# Side-chain changes in a nanobody designed against CheW

The target is the chemotaxis protein CheW from Micrococcales.

Target sequence: MSASTYVTFSLGEHLVGLPVERVQEVLGALPMTPVPRADRRVAGLLNLRGQVVTGLDLRARFALPPAQEDESAGTVVVRTPGGPVALVVDRIGDVIQVDGMQPPPATLTGPIRDLVRGAYVLADSLLLDVRLDAVLALDR

Starting nanobody, numbered sequentially along the chain: EVQLQASGGGLVQAGGSLRLSCAASRSISDMFLMGWYRQAPGKQRELVASISGSGYLIYPDSVKGRFAISRDNAENTVYLQMNSLKPEDTAVYYCNTIDSKRYNFWGQGTQVTVSS

Co-folded model of the target and the binder:
């Protein structure tokens, strides 16, 4: 059993995270070019050093209320086999080591429940481990 | 392997300022994340400030507006400017980096003591 290092970020009242190995980089708010008639969960396209990258609105993906303009201040760029994808989040938090994953909390309801693999207990909160591949599969 | 040397701690009166330095044994220009953490007696280590390789800044609310992290890639050094210090800022401060391969490295702590 080994500890894992997670990039953490907020989405509404939730603290969510990904293993640091899945994260290419973290950035602040980036301008996005809207894509007409795209899935509602697509925030737009962004130019990342000359590469066009799809931005995914994680609040929308988790069926959470839309962020206020001043709440959406972070971008987590993840590595995928098809190239990088940008995840739009409220705020990027600490990068922490965790172990001892628990099952998802029973109080977690709605679409987010299918997108979380488990949780880590922190001093003041739970860190939800995101099923990244499920998040990126917009057929749900 | 990265070695980190933290310095600049000491005793300071409330309302005062200190600047911590963290010198790295090799280039910091491609690090994923560099940061400062602190641990007071009986408490868990907590984030104080971090800066990503792309320059994104992370501060908890307890220090936002009072502390500033910066880096000097030419000197391979990360700084923490601490202003308006309070007794509750008393702790051992540690610098940390996550390198381009995602390995995690910690420096020795430096004691900061803020007297009332």
């Amino acid at each position: 059993m080994s500890a894992s290092t997670y990039v953490t970020f907020s989405l509404g009242e939730h603290l969510v995270g990904l293993p640091v190995e899945r994260v290419q980089e973290v950035l602040g708010a980036l301008p996005m070019t809207p894509v007409p008639r795209a899935d509602r969960r697509v925030a737009g396209l962004l130019n990342l050093r000359g590469q066009v990258v799809t931005g995914l609105d994680l609040r929308a993906r988790f069926a959470l209320p839309p962020a206020q303009e001043d709440e959406s201040a972070g971008t987590v760029v993840v590595r995928t086999p098809g190239g990088p994808v940008a995840l739009v989040v409220d705020r990027i938090g600490d990068v922490i080591q965790v172990d001892g994953m628990q099952p998802p909390p029973a109080t977690l309801t709605g679409p987010i429940r299918d997108l979380v693999r488990g949780a880590y207990v922190l001093a003041d909160s739970l860190l939800l481990d995101v099923r990244l591949d499920a998040v990126l599969a917009l057929d749900r | 392997e990265v070695q980190l040397q933290a310095s600049g701690g000491g005793l300071v009166q409330a309302g005062g300022s200190l600047r911590l330095s963290c010198a790295a044994s090799r280039s910091i220009s491609d690090m994923f994340l560099m940061g400062w953490y602190r641990q007071a007696p009986g408490k868990q280590r907590e984030l104080v400030a971090s800066i990503s390789g792309s320059g994104y800044l992370i501060y908890p609310d307890s220090v936002k507006g009072r502390f500033a992290i910066s880096r000097d890639n030419a000197e391979n050094t990360v700084y923490l400017q601490m202003n308006s210090l309070k007794p509750e800022d008393t702790a051992v401060y540690y610098c940390n980096t996550i390198d381009s391969k995602r390995y995690n490295f910690w420096g020795q702590g430096t004691q900061v003591t803020v007297s009332s």

All structures and binding effects described here come from computational prediction, and none has been measured.

Candidate 1. Ile58Val, in CDR2, makes predicted binding much weaker than in the starting design, which is the initial reference. Ile58 rests against the target's Gly93, whereas the valine variant cannot be placed on the target with confidence. Valine is only one carbon smaller, and the contacts do not explain so large an effect. The reference is unchanged.

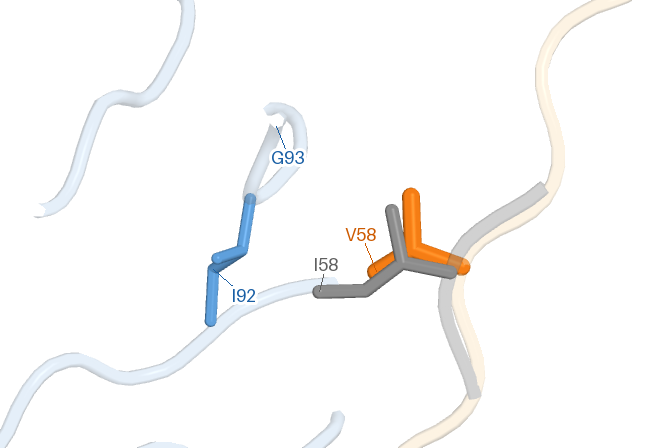
Ile58Val, overlaid on the reference pose near target Ile92 and Gly93, with the old side chain in gray, the new one in orange and target residues in blue. The close-ups each come from a single predicted structure, whose polar contacts are dashed; the text follows the consensus of the predictions, so the two can differ.

Candidate 2. Phe32Tyr, in CDR1, is strongly disfavored by the calculation. Phe32 lies against a nonpolar patch formed by the target's Val7, Val20 and Val23, and with tyrosine no reliable binding geometry emerges. The added hydroxyl may be hard to accommodate among side chains that offer it no hydrogen bond. Phe32 is retained.

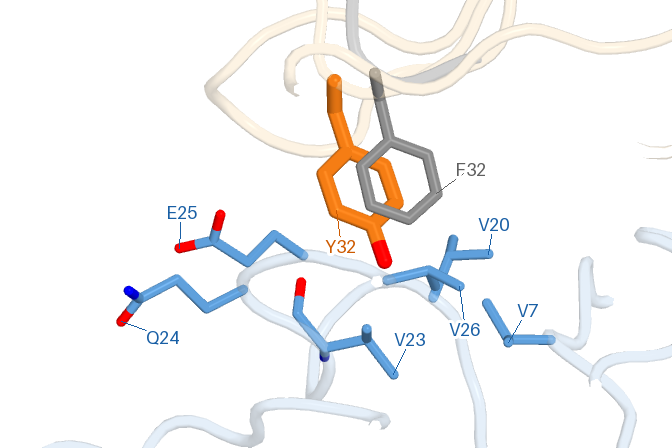
Phe32Tyr beside target Val7, Val20 and Val23 through Val26.

Candidate 3. With Tyr103Glu, in CDR3, the modelled interaction gets stronger. Neither the tyrosine nor the glutamate makes a persistent contact with the target, so direct contacts do not account for the gain. Replacing an aromatic ring with a negative charge could affect the loop's conformation or the binder's electrostatics, but this is conjecture. The candidate becomes the reference.

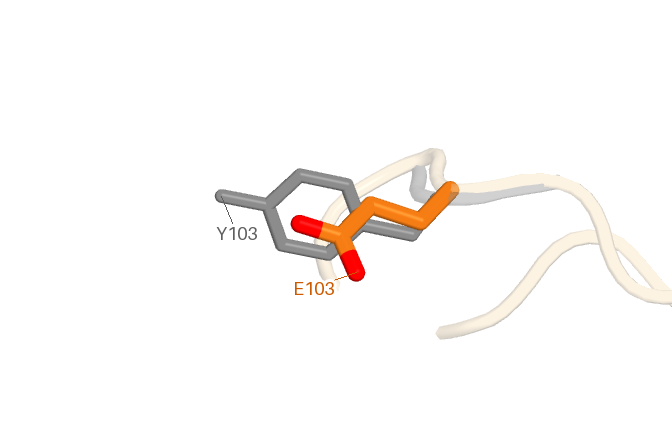
Tyr103Glu, with no target residue near enough to be drawn.

Candidate 4. Ile58Met, in CDR2, leaves predicted binding about the same. The longer, more flexible methionine touches the target's Ile92 instead of Gly93, while the binder's framework residue Tyr37 loses its packing against target Asp94. One nonpolar contact appears to substitute for another with no net benefit, and the change is not kept.

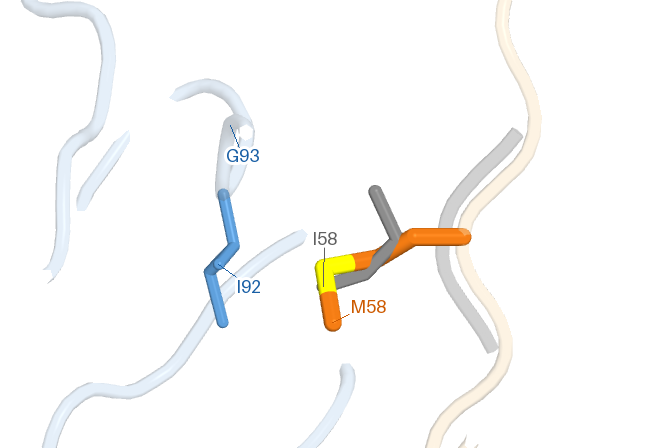
Ile58Met near target Ile92 and Gly93.

Candidate 5. Ser54Leu, in CDR2, is predicted to be very harmful. Ser54 forms a hydrogen bond with the target's Glu25 and touches Leu27. Leucine contacts both residues but has no hydroxyl to make the bond. Elsewhere, binder Tyr37 loses its hydrogen bond to target Asp94, and binder Ile58 loses contact with target Gly93. These more distant losses suggest that the bulkier side chain shifts the binder on the surface. Ser54 stays.

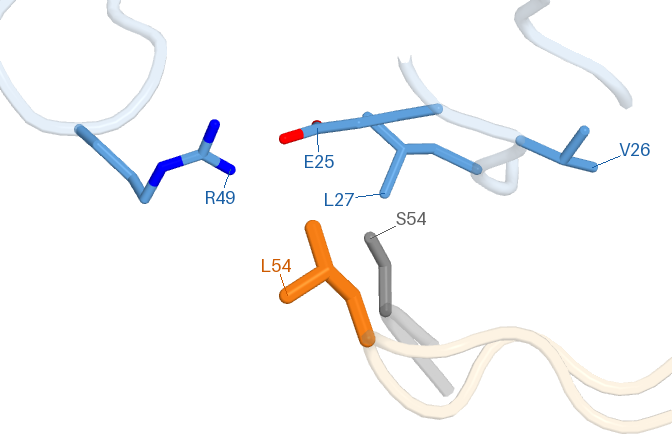
Ser54Leu beside target Glu25, Val26, Leu27 and Arg49.

Candidate 6. Ile58Val, now made in the design carrying Glu103, is favored by the calculation. Valine keeps the contact that isoleucine makes with the target's Gly93, and the nearby binder residue Tyr56 gains a hydrogen bond to the backbone of target Ile92. The shorter side chain may let CDR2 settle closer to this strand. Candidate 1 gives the opposite result and differs only at position 103, so the effect may depend on the background or reflect uncertainty in the prediction. The new reference carries Val58 and Glu103.

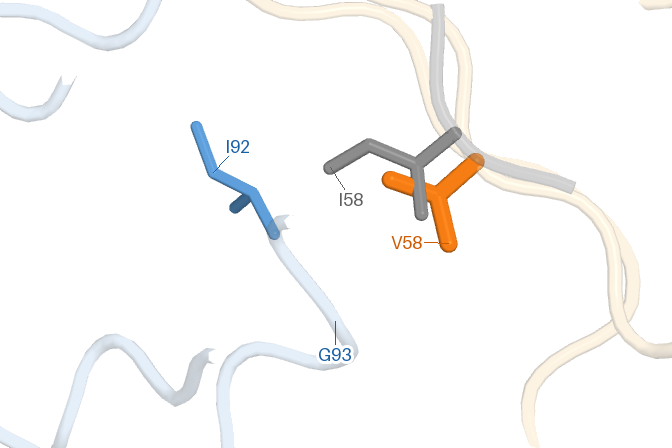
Ile58Val next to target Ile92 and Gly93.

Candidate 7. Asn104Ser, in CDR3, has no appreciable effect on predicted binding. Asn104 only grazes the target's Thr5, and the shorter serine has no lasting contact with the target. So marginal an interaction probably contributes little. The reference keeps Asn104.

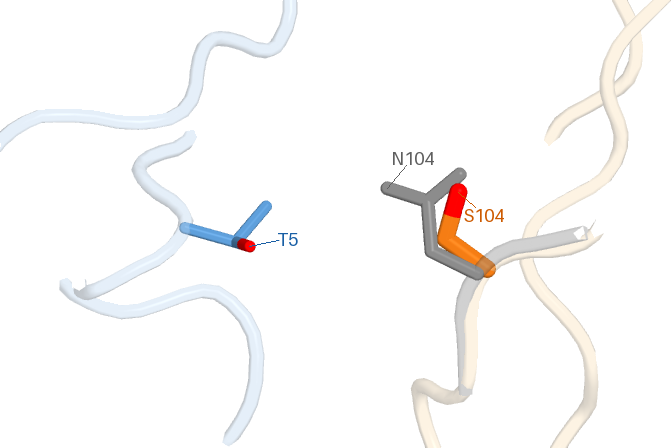
Asn104Ser near target Thr5.

Candidate 8. For Phe32Lys, in CDR1, predicted binding is far weaker. The change removes the ring that covers the target's Val7, Val20 and Val23, and the resulting complex is too uncertain to assign contacts. A flexible, charged side chain is probably a poor match for this patch, where its amino group would risk losing water without finding a partner. The change is discarded.

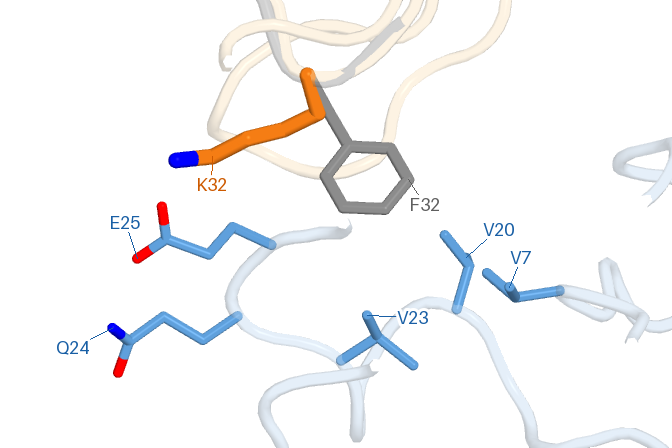
Phe32Lys, overlaid on the reference pose, with target Val7, Val20, Val23, Gln24 and Glu25.

Candidate 9. Arg102Lys, in CDR3, is predicted to be harmless but brings no gain. Arg102 forms hydrogen bonds with the backbone of the target's Val20, Val23 and Gln24 and lies along Val20 and Glu21. Of these interactions, lysine preserves the Val23 bond and the Val20 packing. Both side chains place a positive charge near target Arg79. Meanwhile, binder Phe32 gains contact with target Glu25, and binder Ser54 trades its hydrogen bond with Glu25 for one with the target's Val26 backbone. A long, cationic hydrogen-bond donor seems sufficient here, although these adjustments may also compensate. Arg102 remains in the reference.

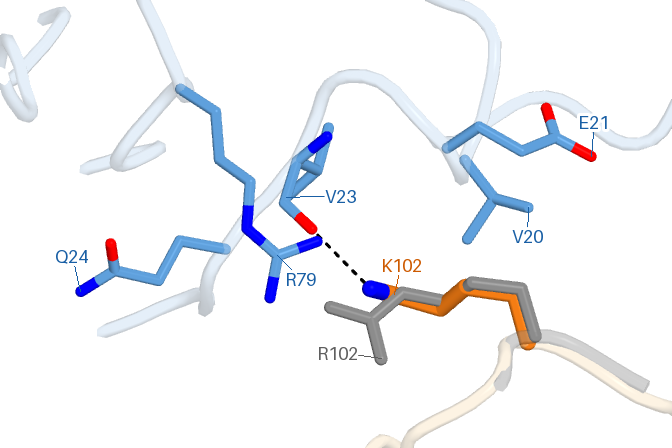
Arg102Lys among target Val20, Glu21, Val23, Gln24 and Arg79.

Candidate 10. The modelled interaction gets much weaker with Arg102His, at the same CDR3 position. Arginine's bonds to the target backbone at Val20, Val23 and Gln24 give way to a complex with no dependable arrangement. Histidine is shorter than arginine or lysine and is mostly uncharged at neutral pH, so it may be unable to engage the backbone carbonyls. Any relief of repulsion from target Arg79 appears insufficient, and the change is dropped.

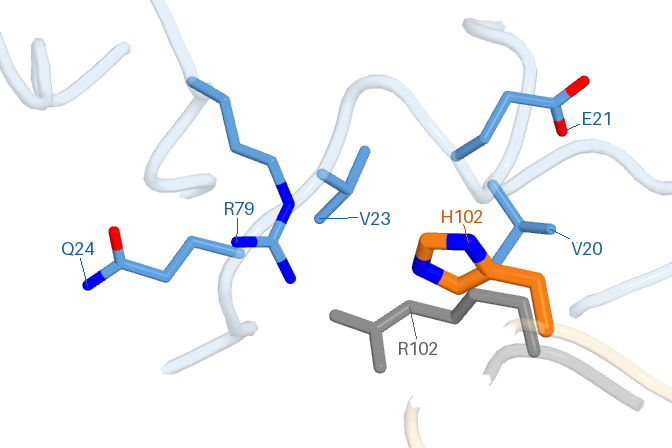
Arg102His among target Val20, Glu21, Val23, Gln24 and Arg79.

Candidate 11. The calculation heavily disfavors Phe32Gln, in CDR1. Once the phenyl ring on the target's Val7, Val20 and Val23 is replaced by an amide, the binder again has no well-defined placement. Tyrosine, lysine and glutamine differ in shape and charge, but each adds a polar group, which suggests that this site prefers a wholly nonpolar side chain. Phe32 is kept.

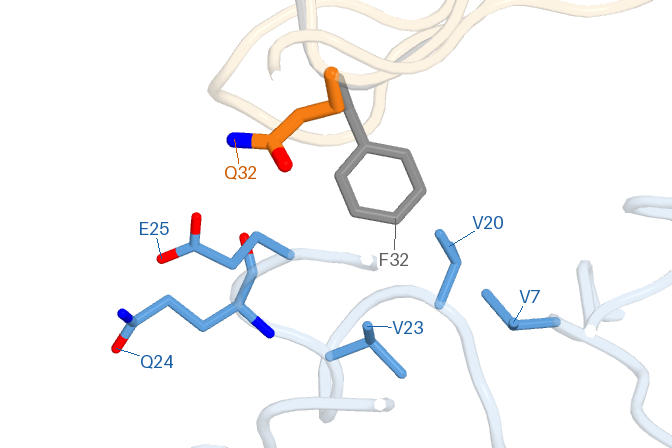
Phe32Gln, overlaid on the reference pose, with target Val7, Val20, Val23, Gln24 and Glu25.

Candidate 12. Ser54Leu, repeated in the CDR2 that now contains Val58, makes predicted binding much weaker. As before, leucine touches the target's Glu25 and Leu27 but gives up serine's hydrogen bond to Glu25. This time the binder also loses the bonds from Ser52 to the target's Val26 backbone and from Tyr56 to its Ile92 backbone. The penalty in both backgrounds suggests that the loop needs a small, polar residue here to sit properly. The reference stands.

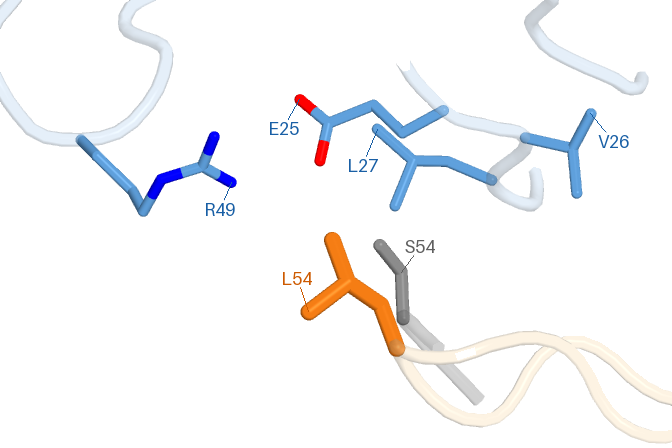
Ser54Leu with target Glu25, Val26, Leu27 and Arg49.

Candidate 13. Ser52Phe, in CDR2, is predicted to be helpful. Serine's hydrogen bond to the target's Val26 backbone is replaced by packing of the ring against target Val26, Ile92 and Val95. Binder Ser54 takes over bonding to the Val26 backbone, giving up its interactions with target Glu25 and Leu27, and binder Phe32 loses contact with target Val20. Covering a hydrophobic patch that spans several strands, while a neighbor still satisfies the backbone, plausibly outweighs these losses. Phe52 joins Val58 and Glu103 in the reference.

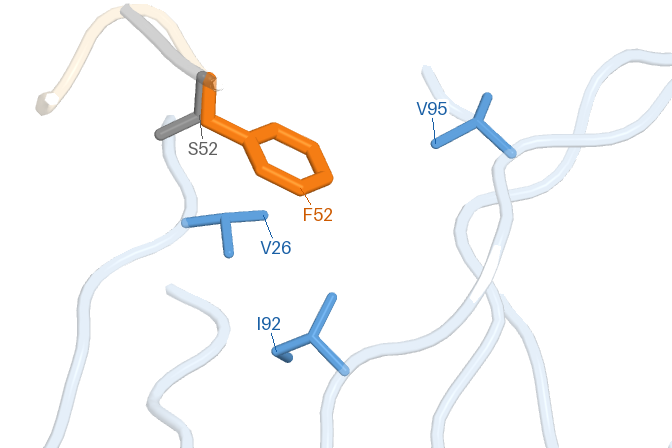
Ser52Phe against target Val26, Ile92 and Val95.

Candidate 14. With Phe52Trp, in CDR2, the modelled interaction is essentially unchanged. The larger ring keeps the contacts with the target's Val26, Ile92 and Val95 and also reaches Val7. Binder Phe32 and Ser54 regain contact with target Val20 and Leu27, respectively. However, binder Tyr56 no longer touches target Val26, and binder Arg102 loses its bond to the target's Gln24 backbone. The gains and losses appear to cancel, and Phe52 is retained.

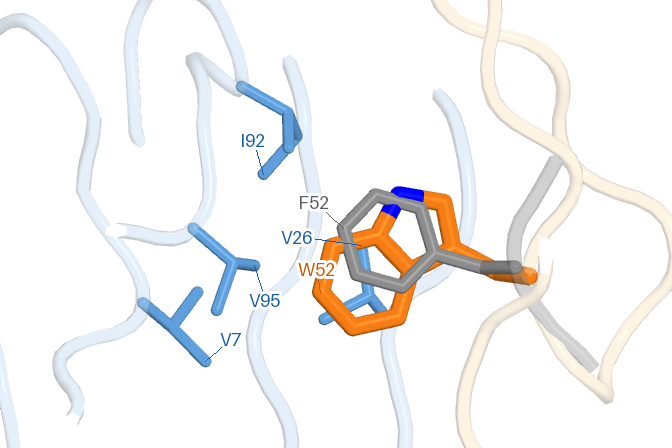
Phe52Trp against target Val7, Val26, Ile92 and Val95.

Candidate 15. Asn104Ser, in CDR3, this time alongside Phe52, is neither favored nor disfavored by the calculation. The faint contact between asparagine and the target's Thr5 again disappears, and serine forms no stable replacement. The position appears peripheral in both backgrounds, and the change is not adopted.

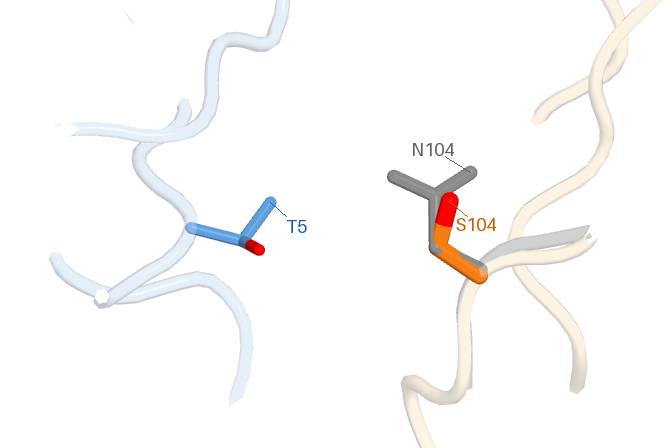
Asn104Ser close to target Thr5.

The best design overall is candidate 13, which carries Ser52Phe, Ile58Val and Tyr103Glu. Its predicted binding is far stronger than that of the starting design, and its interface is modelled with confidence.

Final sequence: EVQLQASGGGLVQAGGSLRLSCAASRSISDMFLMGWYRQAPGKQRELVASIFGSGYLVYPDSVKGRFAISRDNAENTVYLQMNSLKPEDTAVYYCNTIDSKRENFWGQGTQVTVSS

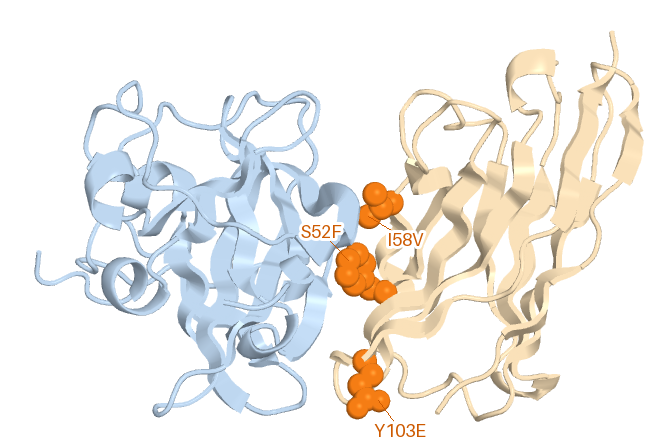
The final complex, with the target in pale blue, the binder in pale orange and the side chains that differ from the start as orange spheres.

Against this target, the predictions favor aromatic coverage of the hydrophobic strand surface, flanked by hydrogen bonds to exposed backbone. Binder position 32 is best served by phenylalanine over target Val7 and Val23. Position 52 favors phenylalanine over target Val26, Ile92 and Val95, with tryptophan doing about as well. Position 54 suits a small hydrogen-bonding residue near the target's Glu25 and Val26, and position 102 suits arginine or lysine reaching the target backbone around Val23.

The preferences for valine at binder position 58, beside target Ile92 and Gly93, and for glutamate at 103 are less well understood: the first appears only with Glu103 present, and the second involves no steady contact. Binder Leu33, Tyr37, Leu47 and Ile98 engage target Asp94 or Val95, and binder Tyr56 spans target Val26 through Gly28 and Ile92, but these positions are not varied, so their best side chains are unknown. The predictions argue against polar or charged groups at 32, a bulky nonpolar residue such as leucine at 54, and histidine at 102.